# Stepwise Mutation of a Two-Helix Minibinder against UPF0122 Protein E7166_01410

The target was UPF0122 protein E7166_01410.

Target sequence: MDSNTKLILLYDYYGELLTDKQKIYFEDYYFNNLTLSEISENNSVSRSAVQKQLKDIEDKLTNYEQKLQIIKRNKQIEKLLNKIDDSKLKNEISKLL

Starting binder sequence: SIRRLARRVRRLRRAARILLRRAKRIKSRSLRRILFEILRIVIEQLRDLERAIEEMIREEERS

A model of the two together, with the target as the first chain:
Amino acid sequence: MDSNTKLILLYDYYGELLTDKQKIYFEDYYFNNLTLSEISENNSVSRSAVQKQLKDIEDKLTNYEQKLQIIKRNKQIEKLLNKIDDSKLKNEISKLL
Amino acid sequence: SIRRLARRVRRLRRAARILLRRAKRIKSRSLRRILFEILRIVIEQLRDLERAIEEMIREEERS
Repeated sequence: MDSNTKLILLYDYYGELLTDKQKIYFEDYYFNNLTLSEISENNSVSRSAVQKQLKDIEDKLTNYEQKLQIIKRNKQIEKLLNKIDDSKLKNEISKLL
Repeated sequence: SIRRLARRVRRLRRAARILLRRAKRIKSRSLRRILFEILRIVIEQLRDLERAIEEMIREEERS
């Protein structure tokens, strides 16, 4: 999985923990394809300030997974669920989680 | 936000209770073992989420 795909996955799980400003910066860059220059103009800051903000956001998302491990644990649970041949039980457990 | 994590904690606590009850009634040893492994992972997740929520509350109290 490439680094941009990993960051987008982290954002899917942990983006709601970011501030509204941090969400807008991330989405502008990664989803809306704005350049650093466009983001800097929109926010009246330097391009280096935008780069710093994006790096801080990326580190924050990585740190959430490091501490909470929601993605890792969901993968472990998926592997265990795949061992269950009873599709009704598998679906029952999946709905609980 | 703390609200989203708290909602996940409540859901996982309920899930753990139900999962334990289900696992105790399953006759297949191999299937029961799988359910207890899932339960262990859920309990570990609960502990990490509860710790994170406590840290976030302390952070807000400092400001």

All structures and binding outcomes described here were computed; no laboratory measurement of affinity supports them.

## 1. K24G and A52F

In the K24G/A52F variant, the interaction with the target was predicted to be strengthened. Position 24, in the binder's first helix, had no steady target contact before or after the change. Position 52, in the second helix, did: Ala52 had only grazed the target's Leu68, whereas Phe52 lay against Leu17, Tyr64, Lys67 and Leu68. A large aromatic side chain probably suited this largely hydrophobic patch better than a methyl group, although the two mutations were not separated. Contacts in the first helix also rearranged. Both mutations were carried forward into the running best.

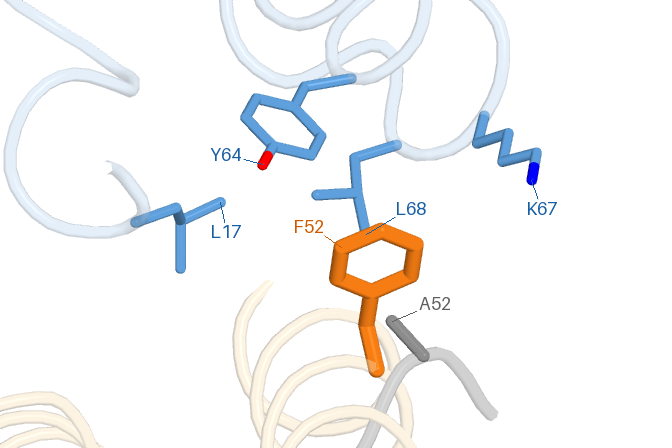
Close-up of A52F, with the old side chain in gray, the new one in orange and the target's Leu17, Tyr64, Lys67 and Leu68 in blue. Throughout, dashed lines are the polar contacts of just the one model drawn; the text counts only contacts that most of the models share.

## 2. I38T and Q45E

Owing to I38T and Q45E, the complex was predicted to stay about as intact as before. Both positions lie in the binder's second helix. Ile38 had rested against the target's Leu80, Leu81 and Ile93; Thr38 kept Leu80 and Ile93 but lost Leu81. Gln45 had touched Ile70 and Arg73 and hydrogen-bonded to Asn74; Glu45 kept the first two contacts and lost the hydrogen bond. A negative charge beside Arg73 may have offset part of that loss. The running best was left unchanged, with Ile38 and Gln45.

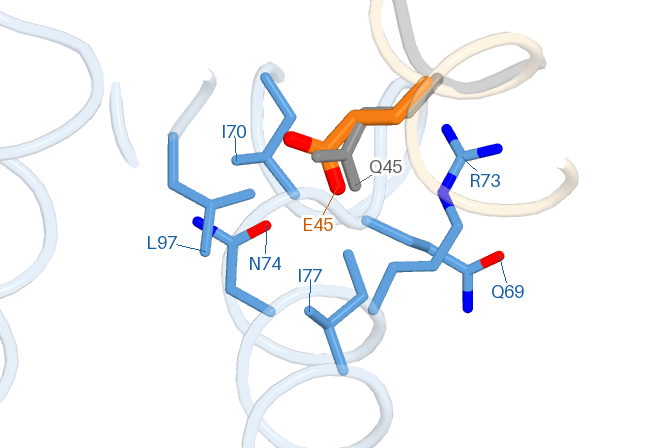
Close-up of Q45E, with the target's Gln69, Ile70, Arg73, Asn74, Ile77 and Leu97.

## 3. I41W and I53L

Within the binder, the I41W and I53L changes were predicted to decrease its affinity for the target by a large margin. Ile41, in the second helix, had contacted the target's Arg73, Gln76 and Ile77. Trp41 gave up Arg73 and reached Leu80 instead. Further along the helix, Ile53 had sat against Leu17, which Leu53 scarcely met, and the neighboring Phe52 lost Leu17 as well. The bulk of tryptophan may have been hard to accommodate, but the share of each mutation remained unknown. Neither was kept.

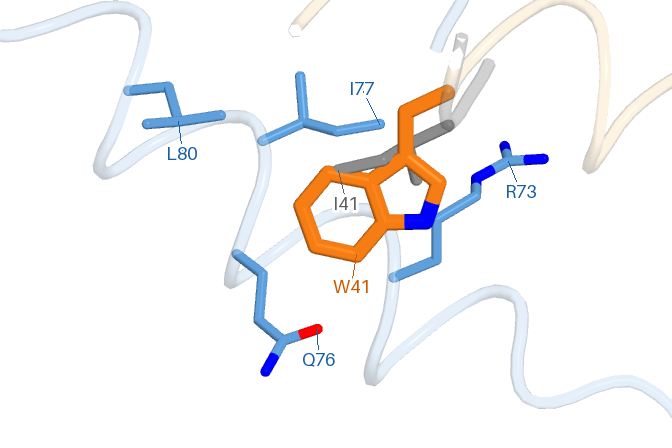
Close-up of I41W, with the target's Arg73, Gln76, Ile77 and Leu80.

## 4. V42P, E44D and Q45E

V42P, E44D and Q45E together were predicted to render the binder far less potent than the running best at binding the target. In the second helix, Val42 had contacted the target's Leu96, Glu44 had come near Arg73, and Gln45 had met Ile70, Arg73 and Asn74. The variant's placement on the target could not be predicted reliably, so its new contacts could not be read. Proline disfavors the interior of a helix, which makes V42P the likeliest cause; Q45E had been tolerated in step 2, alongside I38T. The running best stood.

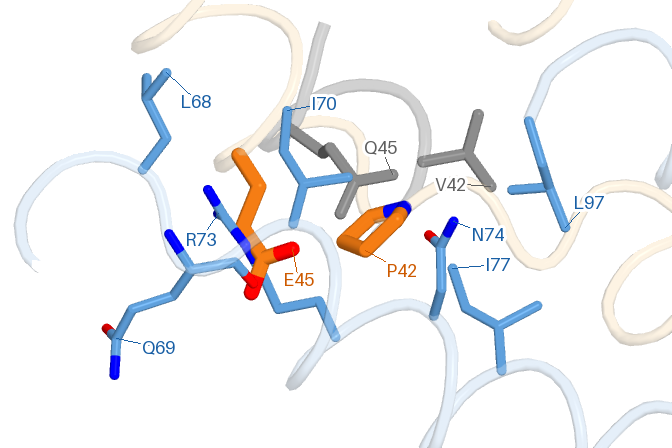
Close-up of V42P and Q45E, the variant laid onto the earlier design's pose, with the target's Leu68, Gln69, Ile70, Arg73, Asn74, Ile77 and Leu97.

## 5. Q45F and D48S

The Q45F/D48S variant's affinity for the target was predicted to have decreased. Phe45, in the second helix, still lay against the target's Ile70 and Arg73 but lost the hydrogen bond that Gln45 had made to Asn74. One turn on, Asp48 had formed a salt bridge with Arg73; Ser48 kept only a hydrogen bond to it. Loss of the charge pairing may have contributed, yet contacts in the first helix shifted too, and Arg4 came close to the target's Lys23, a like charge. The mutations were not separated, and neither was carried forward.

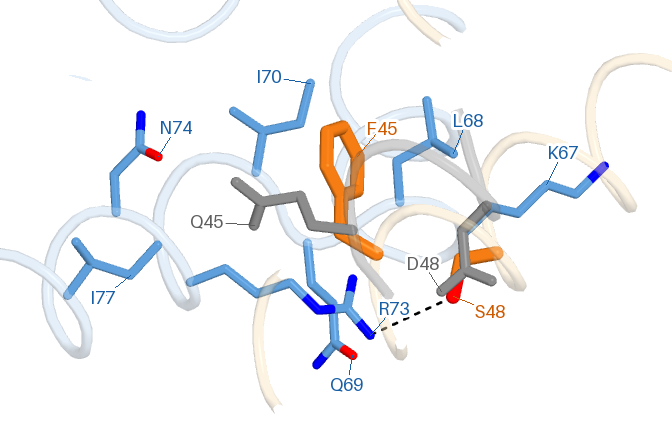
Close-up of Q45F and D48S, with the target's Lys67, Leu68, Gln69, Ile70, Arg73, Asn74 and Ile77.

## 6. R8V, R14E and A15I

In the R8V/R14E/A15I variant, the interaction with the target was predicted to be strengthened. All three positions lie in the first helix. Arg8 had paired with the target's Glu16, while Val8 rested against Tyr13. Arg14 had lacked a steady contact; Glu14 met Leu96. Ala15 had only brushed Leu96, whereas Ile15 lay against both Ile93 and Leu96, probably a gain in hydrophobic contact. The binder also shifted on the target: Arg4 gained a salt bridge with Asp12, and the backbone of Arg3 hydrogen-bonded to Glu16. The gain belonged to the set, as no mutation was tested alone. All three joined K24G and A52F in the running best.

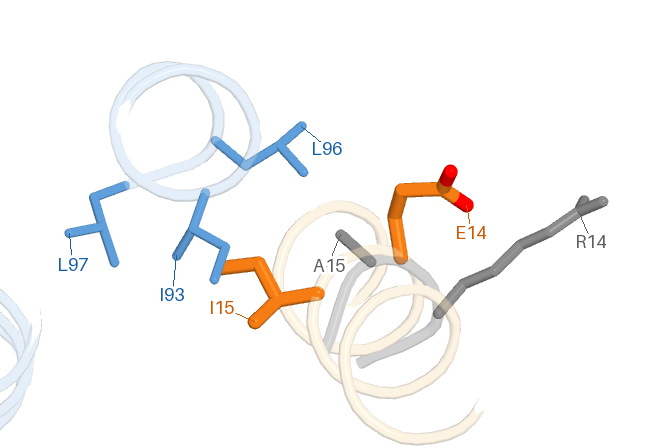
Close-up of R14E and A15I, the old binder laid onto the new pose, with the target's Ile93, Leu96 and Leu97.

## 7. I2L, F36Q and Q45G

Owing to I2L, F36Q and Q45G, the complex was predicted to weaken greatly. Ile2, near the binder's start, had lightly touched the target's Glu16 and Leu17; Leu2 had no steady contact. Phe36, in the second helix, met no target residue in either form. Gln45 now hydrogen-bonded to the backbone of Leu68 and lay against Ile70 and Arg73, but Gly45 only grazed Arg73. The pose shifted, and Arg4 lost Asp12. Replacing a hydrophobic Phe36 with a polar residue may have disturbed the binder itself, though the combination did not settle this. None of the three was kept.

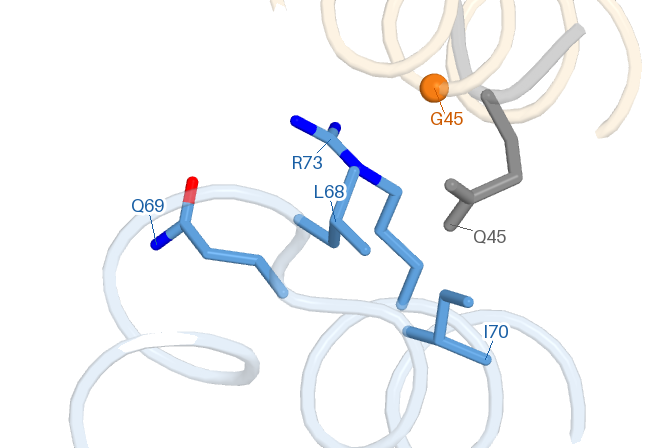
Close-up of Q45G, with the target's Leu68, Gln69, Ile70 and Arg73.

## 8. L5Q and F52G

Within the binder, the L5Q and F52G changes were predicted to decrease its affinity for the target by a large margin. Leu5, in the first helix, had lain against the target's Tyr14 and Leu17, with its backbone hydrogen-bonded to Glu16; Gln5 retained only a slight touch on Leu17. In the second helix, Phe52 had covered Leu17, Tyr64, Lys67 and Leu68, and Gly52 merely grazed Leu68. Met56 picked up Tyr64 and Leu68, while Arg4 lost Asp12. Two hydrophobic side chains were removed at once, a plausible joint cause. Leu5 and Phe52 stayed in the running best.

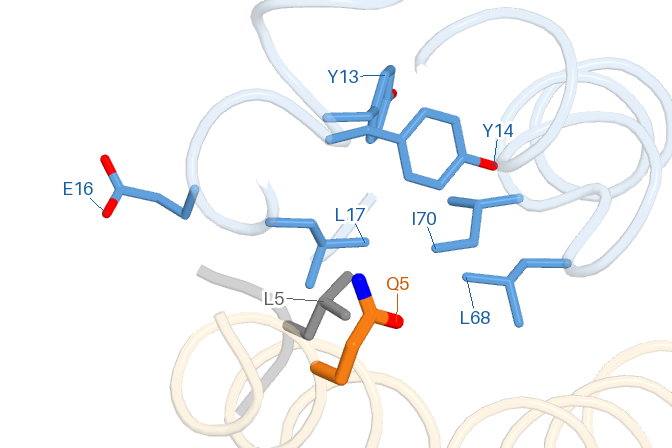
Close-up of L5Q, with the target's Tyr13, Tyr14, Glu16, Leu17, Leu68 and Ile70.

## 9. R4K, I38D and I41M

R4K, I38D and I41M together were predicted to render the binder far less potent than the running best at binding the target. Arg4 had held Asp12 by a salt bridge and also met Glu16; Lys4 kept only Glu16. In the second helix, Ile38 had lain against the target's Ile77, Leu80 and Leu81, but Asp38 reached Leu80 alone. Ile41 had contacted Arg73 and Ile77, and Met41 had no steady contact. The pose also shifted. A charged side chain among leucines was probably unfavorable, but the three effects could not be divided. The running best was unchanged.

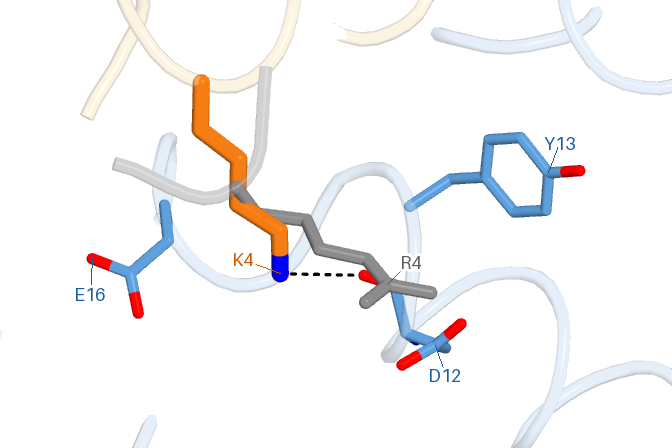
Close-up of R4K, with the target's Asp12, Tyr13 and Glu16.

## 10. I34T, E44D and Q45G

The I34T/E44D/Q45G variant's affinity for the target was predicted to be roughly maintained. All three positions lie in the second helix. Ile34 had touched the target's Leu80, Lys83 and Ile84; Thr34 lost only Lys83. Residue 44 stayed at the edge of Arg73 as either Glu or Asp. Gly45 lost the contacts of Gln45 with Leu68 and Ile70, keeping a faint one with Arg73. Leu5 gained Leu68 and Val8 gained Ile70, which may have compensated. The mutations were not carried forward.

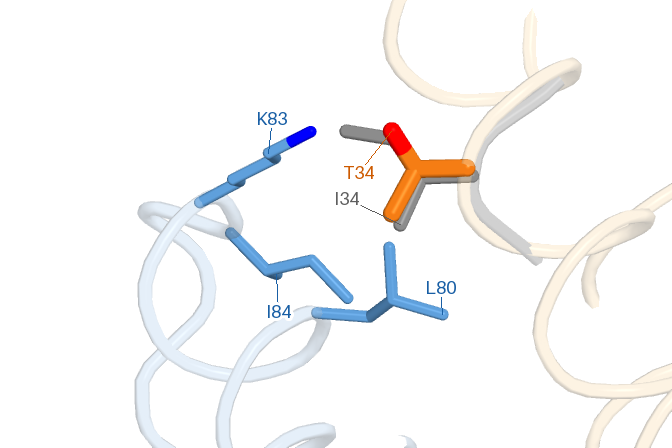
Close-up of I34T, with the target's Leu80, Lys83 and Ile84.

## 11. I2L and R3G

In the I2L/R3G variant, the interaction with the target was predicted to be about equally strong. Leu2 touched the target's Glu16 and Leu17 as lightly as Ile2 had. At the start of the first helix, residue 3 hydrogen-bonded to Glu16 through its backbone, and Gly3 retained that bond. The contact probably did not depend on the arginine side chain. The running best kept Ile2 and Arg3.

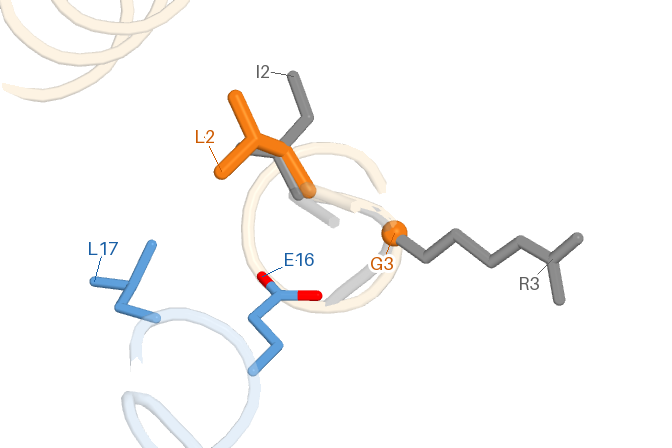
Close-up of I2L and R3G, with the target's Glu16 and Leu17.

## 12. Q45G and E60M

Owing to Q45G and E60M, the complex was predicted to stay about as intact as before. In the second helix, Gly45 again gave up the hydrogen bond to the backbone of Leu68 and the contact with Ile70, retaining a marginal touch on Arg73. Residue 60, near the binder's end, had no steady target contact as Glu or Met. Val8 gained Ile70, which may have made up for part of the loss. Neither mutation entered the running best.

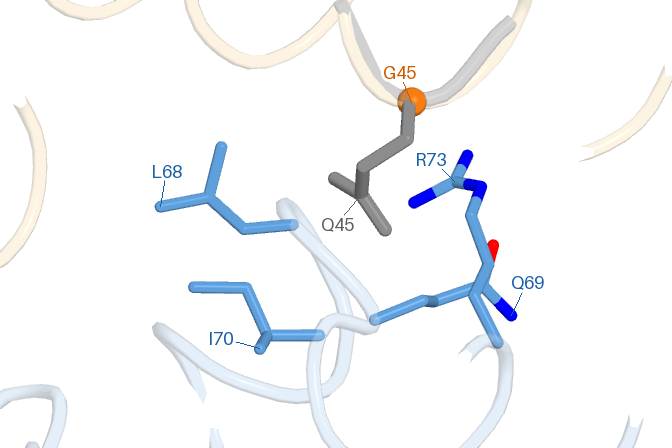
Close-up of Q45G, with the target's Leu68, Gln69, Ile70 and Arg73.

## 13. I34T, E44D and R51E

Within the binder, the I34T, E44D and R51E changes were predicted to leave its affinity for the target nearly unaltered. Thr34 kept the target's Leu80 and Ile84 and lost Lys83, as in step 10. Asp44 remained at the margin of Arg73. Residue 51, also in the second helix, had no steady contact as Arg or Glu, so its reversal of charge probably mattered little at the interface. The running best was retained.

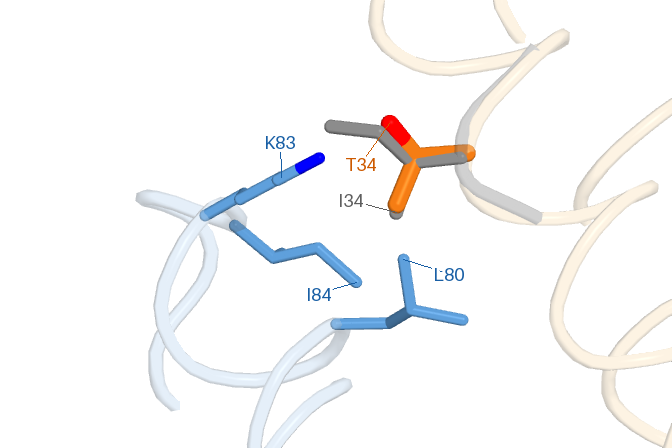
Close-up of I34T, with the target's Leu80, Lys83 and Ile84.

## 14. A6K, I34T and R51E

A6K, I34T and R51E together were predicted to render the binder about as potent as the running best at binding the target. Position 6, in the first helix, lacked a steady target contact as either Ala or Lys, and position 51 was likewise uninvolved. Thr34 again held Leu80 and Ile84 without Lys83. Threonine probably preserved enough of isoleucine's contact surface here. None of the mutations was carried forward.

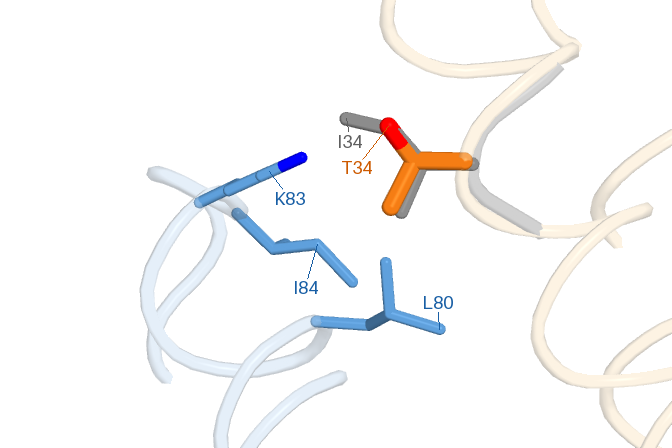
Close-up of I34T, with the target's Leu80, Lys83 and Ile84.

## 15. I18N, I34A and Q45V

The I18N/I34A/Q45V variant's affinity for the target was predicted to have decreased greatly. Ile18, in the first helix, had lightly touched the target's Leu89, Glu92 and Leu96. In the second helix, Ile34 had met Leu80, Lys83 and Ile84, and Gln45 had engaged Leu68, Ile70 and Arg73. No trustworthy placement emerged for the variant, so its contacts could not be compared. Loss of hydrophobic surface at positions 18 and 34 may have contributed, but no single mutation could be blamed. The running best stood.

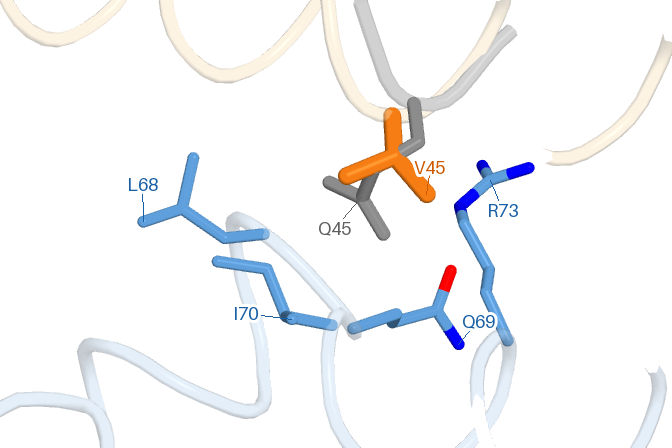
Close-up of Q45V, with the target's Leu68, Gln69, Ile70 and Arg73.

## 16. A16K and R22D

In the A16K/R22D variant, the interaction with the target was predicted to be about as strong as before. Both positions lie in the first helix. Residue 16 had no steady contact in either form. Arg22 had paired with the target's Asp86 and Glu92 and lain against Leu89; Asp22 lost all of this and sat near Glu92, a like charge. Arg4 also exchanged its salt bridge with Asp12 for a hydrogen bond to the backbone of Tyr11. The contacts did not explain why so little changed overall. Neither mutation was adopted.

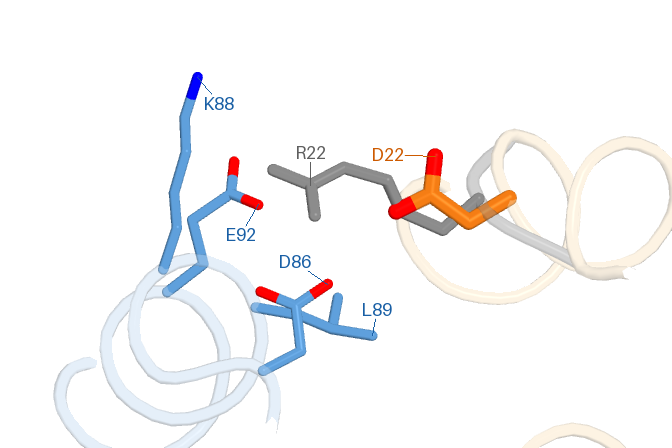
Close-up of R22D, with the target's Asp86, Lys88, Leu89 and Glu92.

## The best design

The overall best was the design from step 6, carrying R8V, R14E, A15I, K24G and A52F. It was predicted to bind better than the starting design.

Final binder sequence: SIRRLARVVRRLREIARILLRRAGRIKSRSLRRILFEILRIVIEQLRDLERFIEEMIREEERS

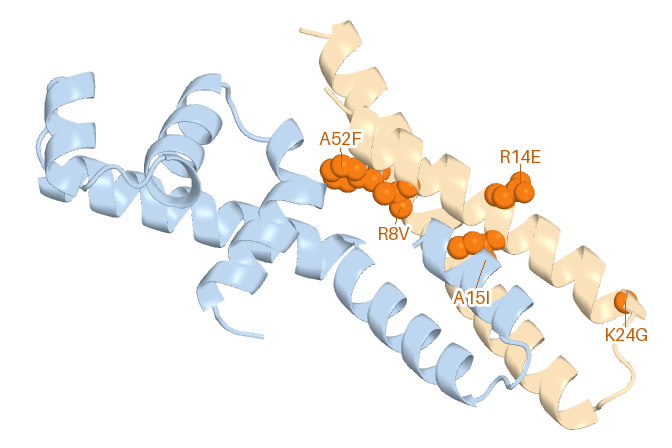
The whole final complex, with the target in pale blue, the binder in pale orange and the side chains that differ from the start as orange spheres.

## What this target wants from a binder

The predictions favored a two-helix binder whose hydrophobic side chains met the target's own. In the second helix, a large aromatic residue at position 52 suited the patch of Leu17, Tyr64, Lys67 and Leu68. In the first, Leu5 near Tyr14 and Leu17, and Ile15 near Ile93 and Leu96, appeared to play the same part. Each of these inferences came from combined mutations.

Along the middle of the second helix, isoleucine served well at positions 34, 38 and 41. Threonine was tolerated at 34 and, in one combination, at 38. Aspartate at 38, and tryptophan or methionine at 41, appeared only in variants predicted to be much weaker, and are best avoided until tested alone.

Charge seemed to help where it met its opposite: Arg4 with Asp12, and Asp48 with Arg73. It was not uniformly decisive, since the losses at Arg22 were tolerated. Position 45 was permissive, accepting glycine or glutamate in some combinations, while phenylalanine and valine there occurred only in losing ones.

Finally, the predictions advised against proline within the second helix and, more tentatively, against a polar residue at position 36, which touched no target residue yet may support the binder's fold.